Reshaping a minibinder on a helical protein surface

The surface this binder covers is built from helices of a PCRF domain-containing protein from a Chloroflexota bacterium. It combines exposed leucine, valine and tyrosine side chains with many charged groups, most of them acidic. The binder, a 91-residue miniprotein, meets it mainly through its second and third helices.

Target sequence: MSGQDDLEAVKRYRELVLAYEALDEEIDEYIKARGGGSAAEGVDEMSPDEIVHYRDLSRRRDDLLNEMRILEQELHLNEDDDSASADG

Starting binder sequence: SEKDKRLIEVLKTIVEEAEGSEMADNPYVQEIILNAELAITLLRKIAAGDESHRERREHFVRTPIKIIMKLLRKMGFDDLLEELEKVFYSN

Backbone model:
């Protein structure tokens, strides 16, 4: 693993955060359009086809999060969250 | 929050100094700038924000800031690194 690999991972991570935020907003707007202004209420009014679409958007969002987690490990960023984990 | 406001100020300083540096065209310095701008955006969304997204955005903001610290250390920007660490790890 080299410094150039770190740079590409850093760029990819930033792009994933931006994509996640955009998709998260898309999901909120999709649900809100069906619930009259509230994302939480819109789920109750969805047709089966709309539920399938919603689940597809959510799966894509989860895929982005999984890739972000992989990059966080590659960049050793979780080590700060484990700073007290020096077992003692 | 007061910590979030302090973070935004330090991140803005980082952007200004990185853009004005002789190494502004360096790809690592450009990533410092871009991640600082992302972190500022996320912090502003948290301040304006919908409680339903708040915990996730607070997690996401940590990663660009940690990336900035790694890049500042790599580039030898020790004063900026120290300033960011002081605020980020403050209670």
């Amino acid at each position: 693993m080299s410094g150039q690999d770190d740079l590409e991972a850093v760029k990819r991570y930033r792009e994933l955060v931006l994509a996640y935020e955009a998709l998260d907003e898309e999901i909120d707007e999709y649900i809100k359009a069906r619930g009259g202004g509230s994302a939480a209420e819109g789920v109750d009014e969805m047709s089966p086809d709309e539920i399938v679409h919603y689940r597809d958007l959510s799966r894509r969002r989860d895929d982005l999060l999984n890739e972000m987690r992989i990059l966080e490990q590659e960049l050793h960023l979780n080590e700060d969250d484990d700073s007290a984990s020096a077992d003692g | 929050s007061e910590k979030d406001k302090r973070l935004i100020e330090v991140l803005k300083t980082i952007v200004e100094e990185a853009e004005g540096s002789e190494m502004a065209d360096n790809p690592y310095v450009q990533e410092i700038i871009l991640n600082a701008e992302l972190a500022i955006t996320l912090l502003r969304k948290i301040a304006a924000g919908d409680e339903s997204h708040r915990e996730r955005r607070e997690h996401f903001v940590r990663t660009p800031i940690k990336i900035i610290m790694k890049l500042l250390r790599k580039m030898g920007f020790d004063d900026l690194l120290e300033e960011l660490e002081k605020v980020f790890y403050s209670n």

All structures and binding effects here come from computation, not from measurement. Each candidate applies one or more changes to the working design, the best binder so far, and is compared with it. Changes are always in the binder, and target residues are labelled as such.

The first candidate combines p.Glu31Trp and p.Lys66Trp. Glu31, in helix 2, lies against target Leu7, Val10 and Lys11 and forms a salt bridge with target Arg14. Lys66, in helix 3, rests on target Leu77, hydrogen-bonds to its backbone and pairs with target Asp81. With both changes, the complex is predicted to be far more loosely bound. The model cannot place the binder reliably, so the new contacts are unknown. Two bulky rings may be hard to accommodate, but neither can be blamed individually.

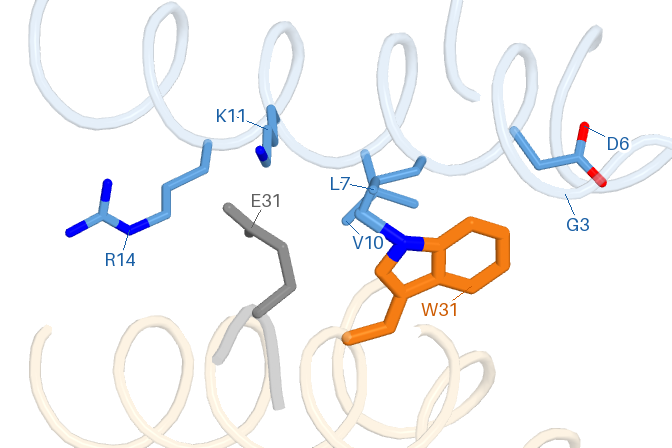
The p.Glu31Trp site with target Leu7, Val10, Lys11 and Arg14, showing the old side chain in gray, the new one in orange and target residues in blue. Throughout, dashed lines are the polar contacts of just the one model drawn; some don't hold up in repeat predictions, and the text doesn't count them.

Next comes p.Arg57Leu, in helix 3, where the arginine forms a salt bridge with target Glu21. Introduced into this binder, it is a neutral change for predicted binding. Leucine only grazes Glu21, and elsewhere binder Asp50 no longer sits near the like-charged target Asp28. The bridge may be worth little, as is common for pairs exposed to water, or the eased repulsion may offset its loss.

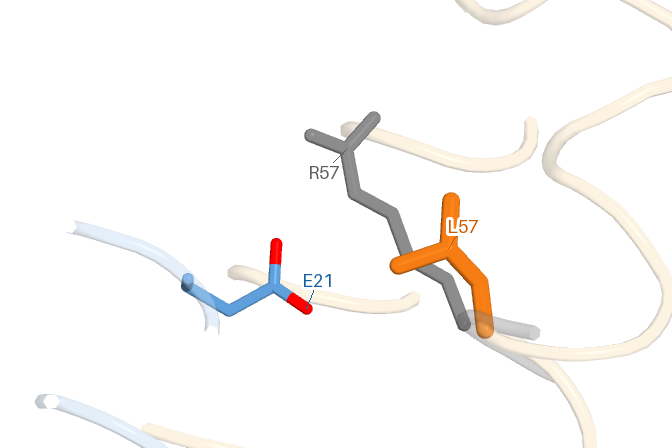
Close-up of p.Arg57Leu with target Glu21.

The change p.His59Gln replaces a helix 3 histidine that only brushes target Glu72. Its computed effect on binding is a probable wash. Glutamine makes no lasting contact with the target, and there was presumably little here to lose.

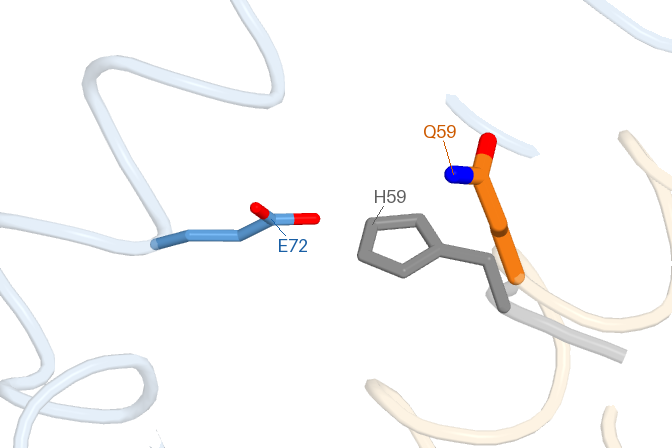
Close-up of p.His59Gln with target Glu72.

With p.Glu31Tyr, a single change addresses the glutamate that touches target Leu7, Val10 and Lys11 and pairs with target Arg14. The binder is predicted to hold far more loosely than the working design. Tyrosine keeps the packing but loses the salt bridge, while binder Leu42 picks up target Val17. The ring may be too large to let the helices settle well, although this candidate cannot separate added bulk from lost charge.

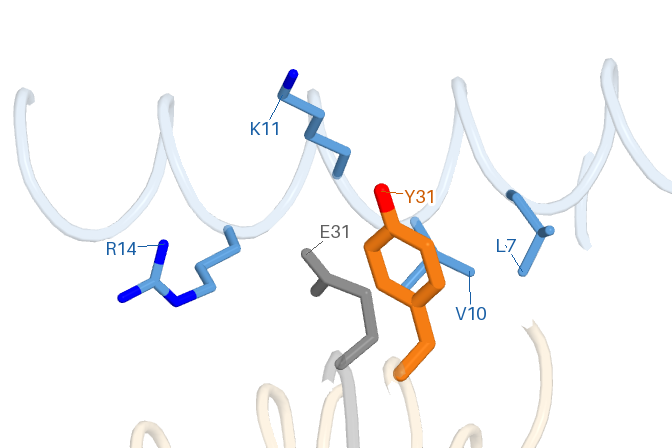
Close-up of p.Glu31Tyr with target Leu7, Val10, Lys11 and Arg14.

Farther along helix 2, p.Leu38Phe alters a leucine that rests on target Arg14 and Val17. With this change, the modelled complex seems more loosely bound. Phenylalanine also reaches target Leu18, and binder Lys70 gains target Leu77. However, binder Leu42 leaves target Glu21, and binder Lys45 loses its bridges to target Glu21 and Glu25. The larger ring probably props the helix away, so a local gain costs contacts in the following turns.

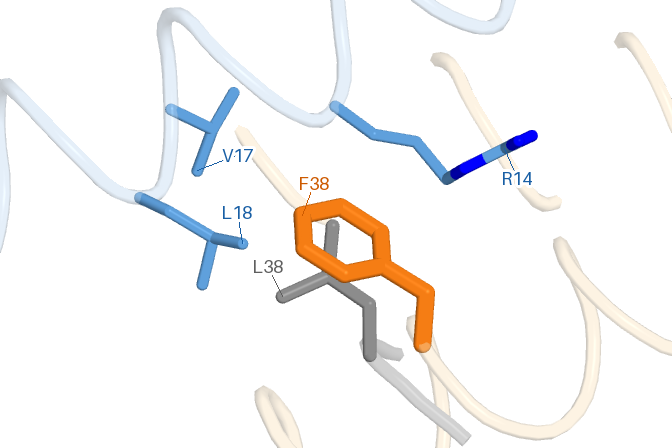
Close-up of p.Leu38Phe with target Arg14, Val17 and Leu18.

Another candidate pairs p.Asn35Glu with p.Arg57Tyr. Asn35, in helix 2, lightly touches target Val10 and Arg14, and Arg57 bridges to target Glu21. Together the changes are a setback for predicted binding. Glu35 lies against Val10 and Arg14 without forming a salt bridge, Tyr57 hardly meets Glu21, and binder Arg62 loses its pairing with target Asp81. Since leucine was tolerated at 57, the cause may instead be tyrosine's bulk or an unpaired charge beside valine.

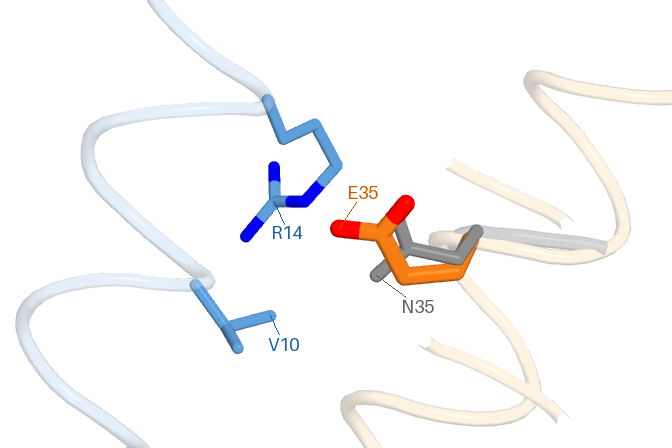
Close-up of p.Asn35Glu with target Val10 and Arg14.

In helix 3, p.Arg56Lys exchanges an arginine that lies on target Tyr20 and pairs with target Asp24. The prediction is a probable draw. Lysine keeps the Tyr20 contact, but loses the bridge and comes near the positive target Arg61. This suggests that the hydrocarbon stem against the ring matters more than the charged tip.

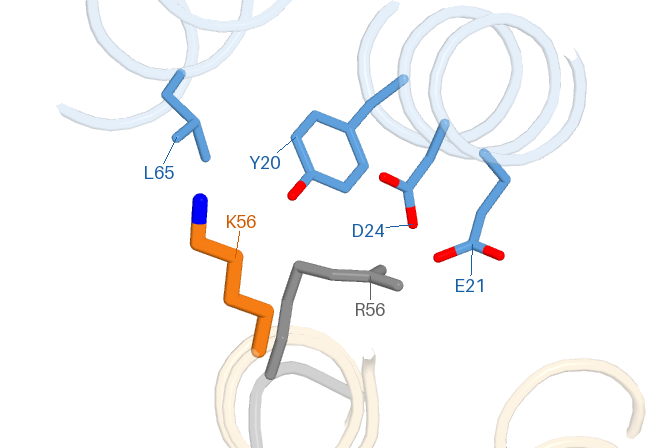
Close-up of p.Arg56Lys with target Tyr20, Glu21, Asp24 and Leu65.

A broader candidate carries p.Glu31Tyr, p.Leu34His, p.Arg56Ile and p.Ile67Met. Besides the Glu31 and Arg56 contacts just described, it affects Leu34, which leans on target Arg14, and Ile67, which sits against target Val10 and Leu77. This binder is expected to be far looser than the working design. Tyr31 retains only target Leu7, His34 skims Arg14, Ile56 moves to target Leu65, and Met67 meets target Asp6 and Val10. Binder Tyr28 also loses its hydrogen bond to the backbone of target Gly3. Tyr31 was very costly alone and could explain the result, leaving the others unjudged.

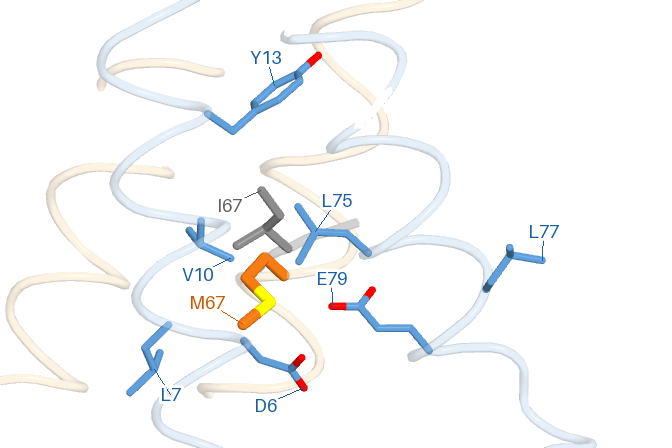
Close-up of p.Ile67Met with target Asp6, Val10, Leu75 and Leu77.

The next set is p.Glu31Lys, p.Arg56Leu, p.Ile67Met and p.Lys70Arg. Glu31 and Ile67 both touch target Val10, Arg56 engages target Tyr20 and Asp24, and Lys70 hydrogen-bonds to the backbone of target Leu75. With these changes, the complex is predicted to be much more weakly bound, and no dependable binding arrangement emerges. A long, positive side chain at 31 could be repelled by target Lys11 and Arg14, though that explanation is untested alone.

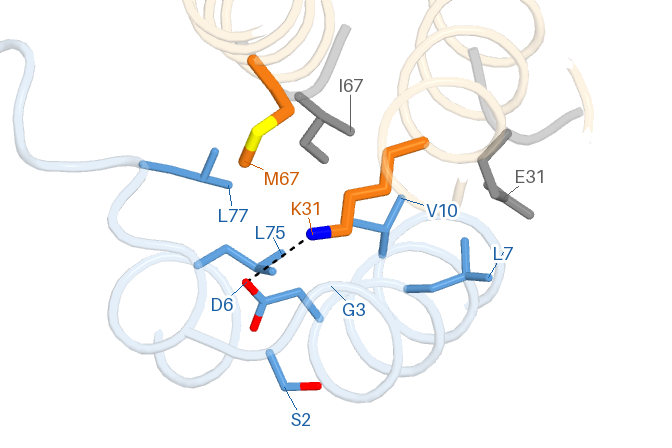
Close-up of p.Glu31Lys and p.Ile67Met with target Asp6, Leu7, Val10, Leu75 and Leu77.

Then come p.Lys45Gln and p.Phe60Met. Lys45, in helix 2, bridges to target Glu21 and Glu25, while Phe60, in helix 3, covers target Tyr20, Leu65 and Met68. The pair is neutral for computed binding. Gln45 only brushes Glu21, and Met60 settles on target Val17 and Tyr20. Unless the effects cancel, the Lys45 bridges are dispensable and this hydrophobic patch accepts more than one shape.

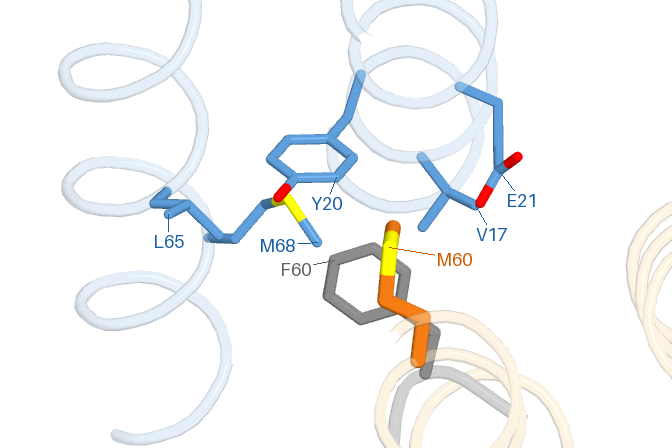
Close-up of p.Phe60Met with target Val17, Tyr20, Glu21, Leu65 and Met68.

The changes p.Arg56Met and p.Phe60His lie a helical turn apart. Both old residues touch target Tyr20, with Arg56 also reaching target Asp24 and Phe60 reaching target Leu65 and Met68. The model calls this a probable improvement in binding. Met56 gives up the salt bridge and packs against Tyr20 and Leu65, while His60 keeps Tyr20 and Met68. A flexible nonpolar chain beside a smaller ring may fit the patch better, though the credit cannot be divided. This candidate becomes the working design.

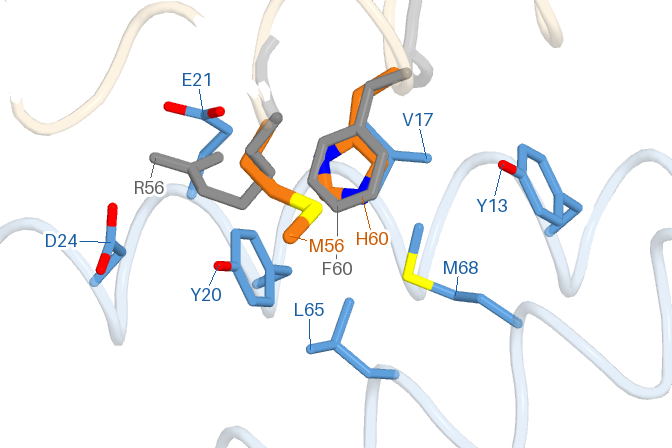
Close-up of p.Phe60His and p.Arg56Met with target Tyr20, Asp24, Leu65 and Met68.

On that background come p.Asp4Asn, p.His53Lys, p.Thr63Ser and p.Lys70Met. Asp4, in helix 1, has no regular target contact. His53 hydrogen-bonds to target Asp24 and touches target Asp28. Thr63 hydrogen-bonds to target Tyr13 and also meets target Glu72 and Leu77, while Lys70 engages target Leu77 and the Leu75 backbone. The binder is predicted to hold more tightly than the working design. Lys53 bridges to both aspartates, Ser63 keeps the bond to Tyr13, Met70 grazes target Val10 and Leu75, and Asn4 stays clear. Binder Tyr89 regains a hydrogen bond to target Asp80. Placing a positive charge between two acids is a plausible source of the gain, but no change is isolated. All four are carried forward.

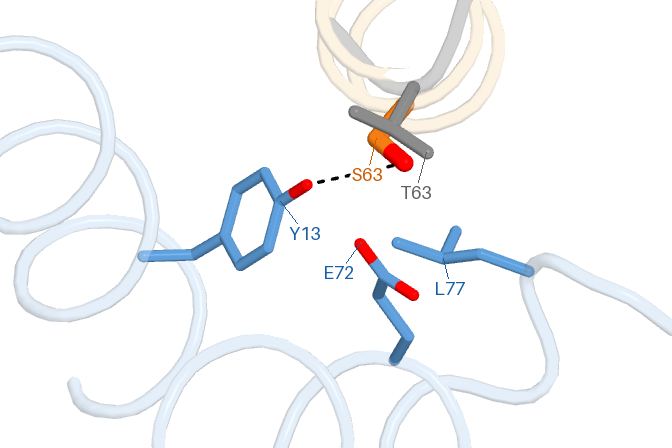
Close-up of p.Thr63Ser with target Tyr13, Glu72 and Leu77.

The following candidate joins p.Met56Gln and p.Lys74Ala. Met56 lies on target Tyr20 and Leu65, and Lys74, in helix 3, pairs with target Asp6. With both changes, the modelled complex seems just as tightly bound. Gln56 stays on Tyr20 and hydrogen-bonds to it, perhaps making up for leaving Leu65. Ala74 loses touch with the target, which suggests another expendable bridge. The working design is unchanged.

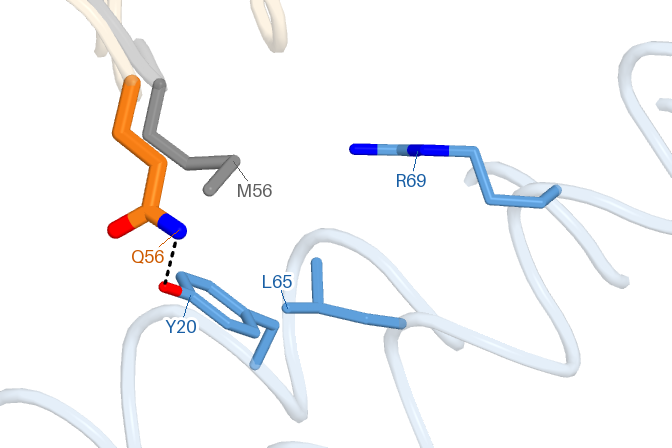
Close-up of p.Met56Gln with target Tyr20, Leu65 and Arg69.

In p.Leu38Asp, the replaced leucine now contacts target Arg14, Val17 and Leu18. Introduced into this binder, the change is a setback for predicted binding. Aspartate bridges to Arg14, but binder Glu31 loses its own bridge there, and the Val17 and Leu18 contacts disappear. Hydrophobic packing has apparently been spent merely to relocate a charge pair.

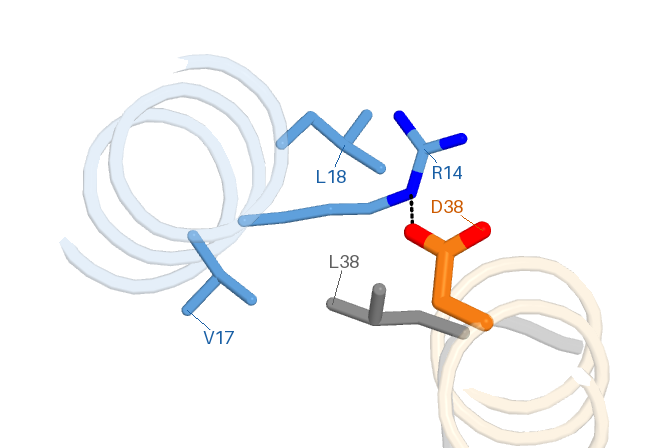
Close-up of p.Leu38Asp with target Arg14, Val17 and Leu18.

Another combination is p.Lys45Met, p.His60Tyr, p.Lys66Asn and p.Tyr89Lys. Lys45 pairs with target Glu21 and Glu25, and His60 lies on target Tyr20 and Met68. Lys66 holds target Leu77, Asp80 and Asp81, and Tyr89, in helix 4, hydrogen-bonds to that same Asp80. The computed verdict on binding is a probable impairment. Tyr60 adds target Val17 and a hydrogen bond to Glu21, but Met45 and Asn66 keep only glancing contacts and Lys89 has no steady one. Releasing the target's Leu77 to Asp81 stretch may outweigh the gains, although the changes cannot be separated.

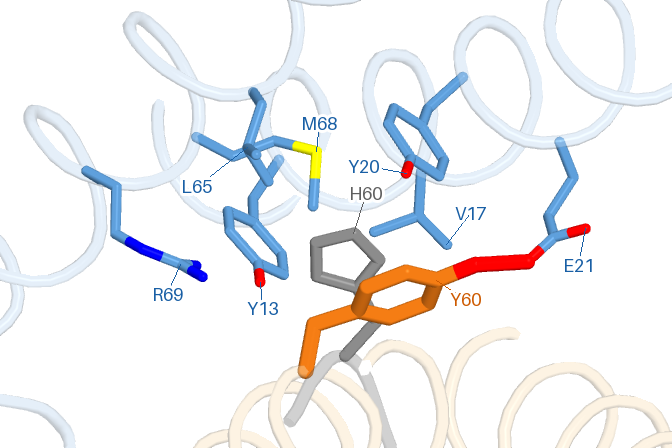
Close-up of p.His60Tyr with target Val17, Tyr20, Glu21 and Met68.

The change p.Pro64Leu replaces a proline within helix 3 that scarcely reaches target Tyr13. The binder is predicted to be tighter than the working design. Leucine packs against Tyr13, binder His60 gains target Val17 and binder Ile67 gains target Leu75, though binder Leu38 leaves target Arg14. Leucine probably covers the ring better, and it restores a backbone hydrogen-bond donor that proline lacks, which may steady the helix. The change joins the working design.

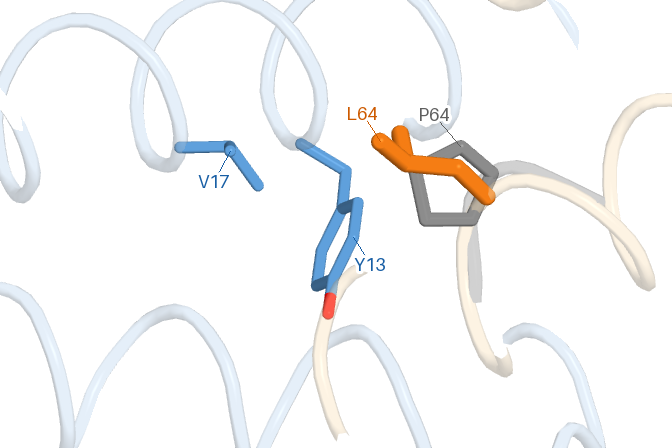
Close-up of p.Pro64Leu with target Tyr13 and Val17.

Back in helix 2 are p.Glu31Ser and p.Leu34Ala. Glu31 still contacts target Leu7, Val10, Lys11 and Arg14, and Leu34 leans on that arginine. With both changes, predicted binding is about as tight as before. Ser31 only skims Leu7 and Val10, while Ala34 stays against Arg14 and hydrogen-bonds to it through the backbone. The Glu31 bridge is therefore not essential in this setting, which supports bulk as the earlier difficulty with tyrosine. Neither change is kept.

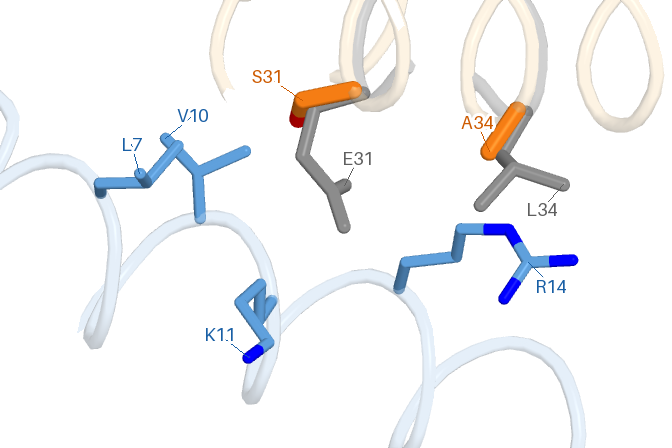
Close-up of p.Glu31Ser and p.Leu34Ala with target Leu7, Val10, Lys11 and Arg14.

The best design overall carries p.Asp4Asn, p.His53Lys, p.Arg56Met, p.Phe60His, p.Thr63Ser, p.Pro64Leu and p.Lys70Met. It is predicted to bind far better than the starting binder, and its interface is modelled with confidence.

Final binder sequence: SEKNKRLIEVLKTIVEEAEGSEMADNPYVQEIILNAELAITLLRKIAAGDESKREMREHHVRSLIKIIMMLLRKMGFDDLLEELEKVFYSN

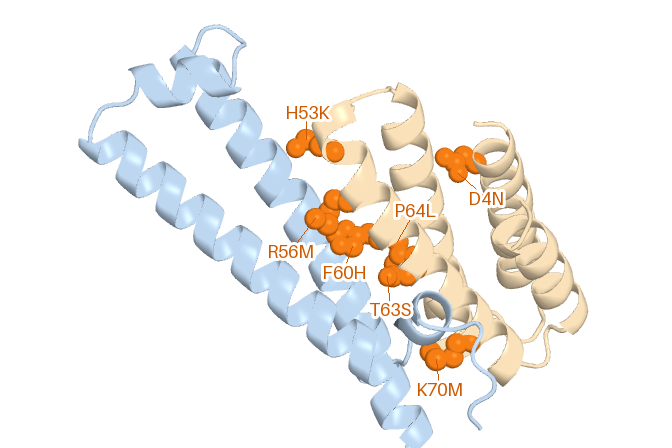
The whole final complex, with the target in pale blue, the binder in pale orange and side chains that differ from the start as orange spheres.

The predictions favor a binder that covers this target's hydrophobic residues closely without crowding them. On helix 2, that means leucine at 38 over target Val17 and Leu18, and glutamate at 31, or serine when paired with Ala34. On helix 3, it means methionine or glutamine at 56 and histidine at 60 around target Tyr20, a small hydroxyl side chain at 63 and leucine at 64 on target Tyr13, and isoleucine retained at 67 against target Val10 and Leu77.

Around that core, the favored design offers Lys53 to target Asp24 and Asp28, and Lys66 to target Asp80 and Asp81, though neither was tested alone. The bridges from binder positions 45, 57 and 74 appear negotiable. The predictions argue against large rings at 31 or 38, probably against a positive charge at 31, against proline at 64, and against trading the hydrophobic packing at 38 for a salt bridge.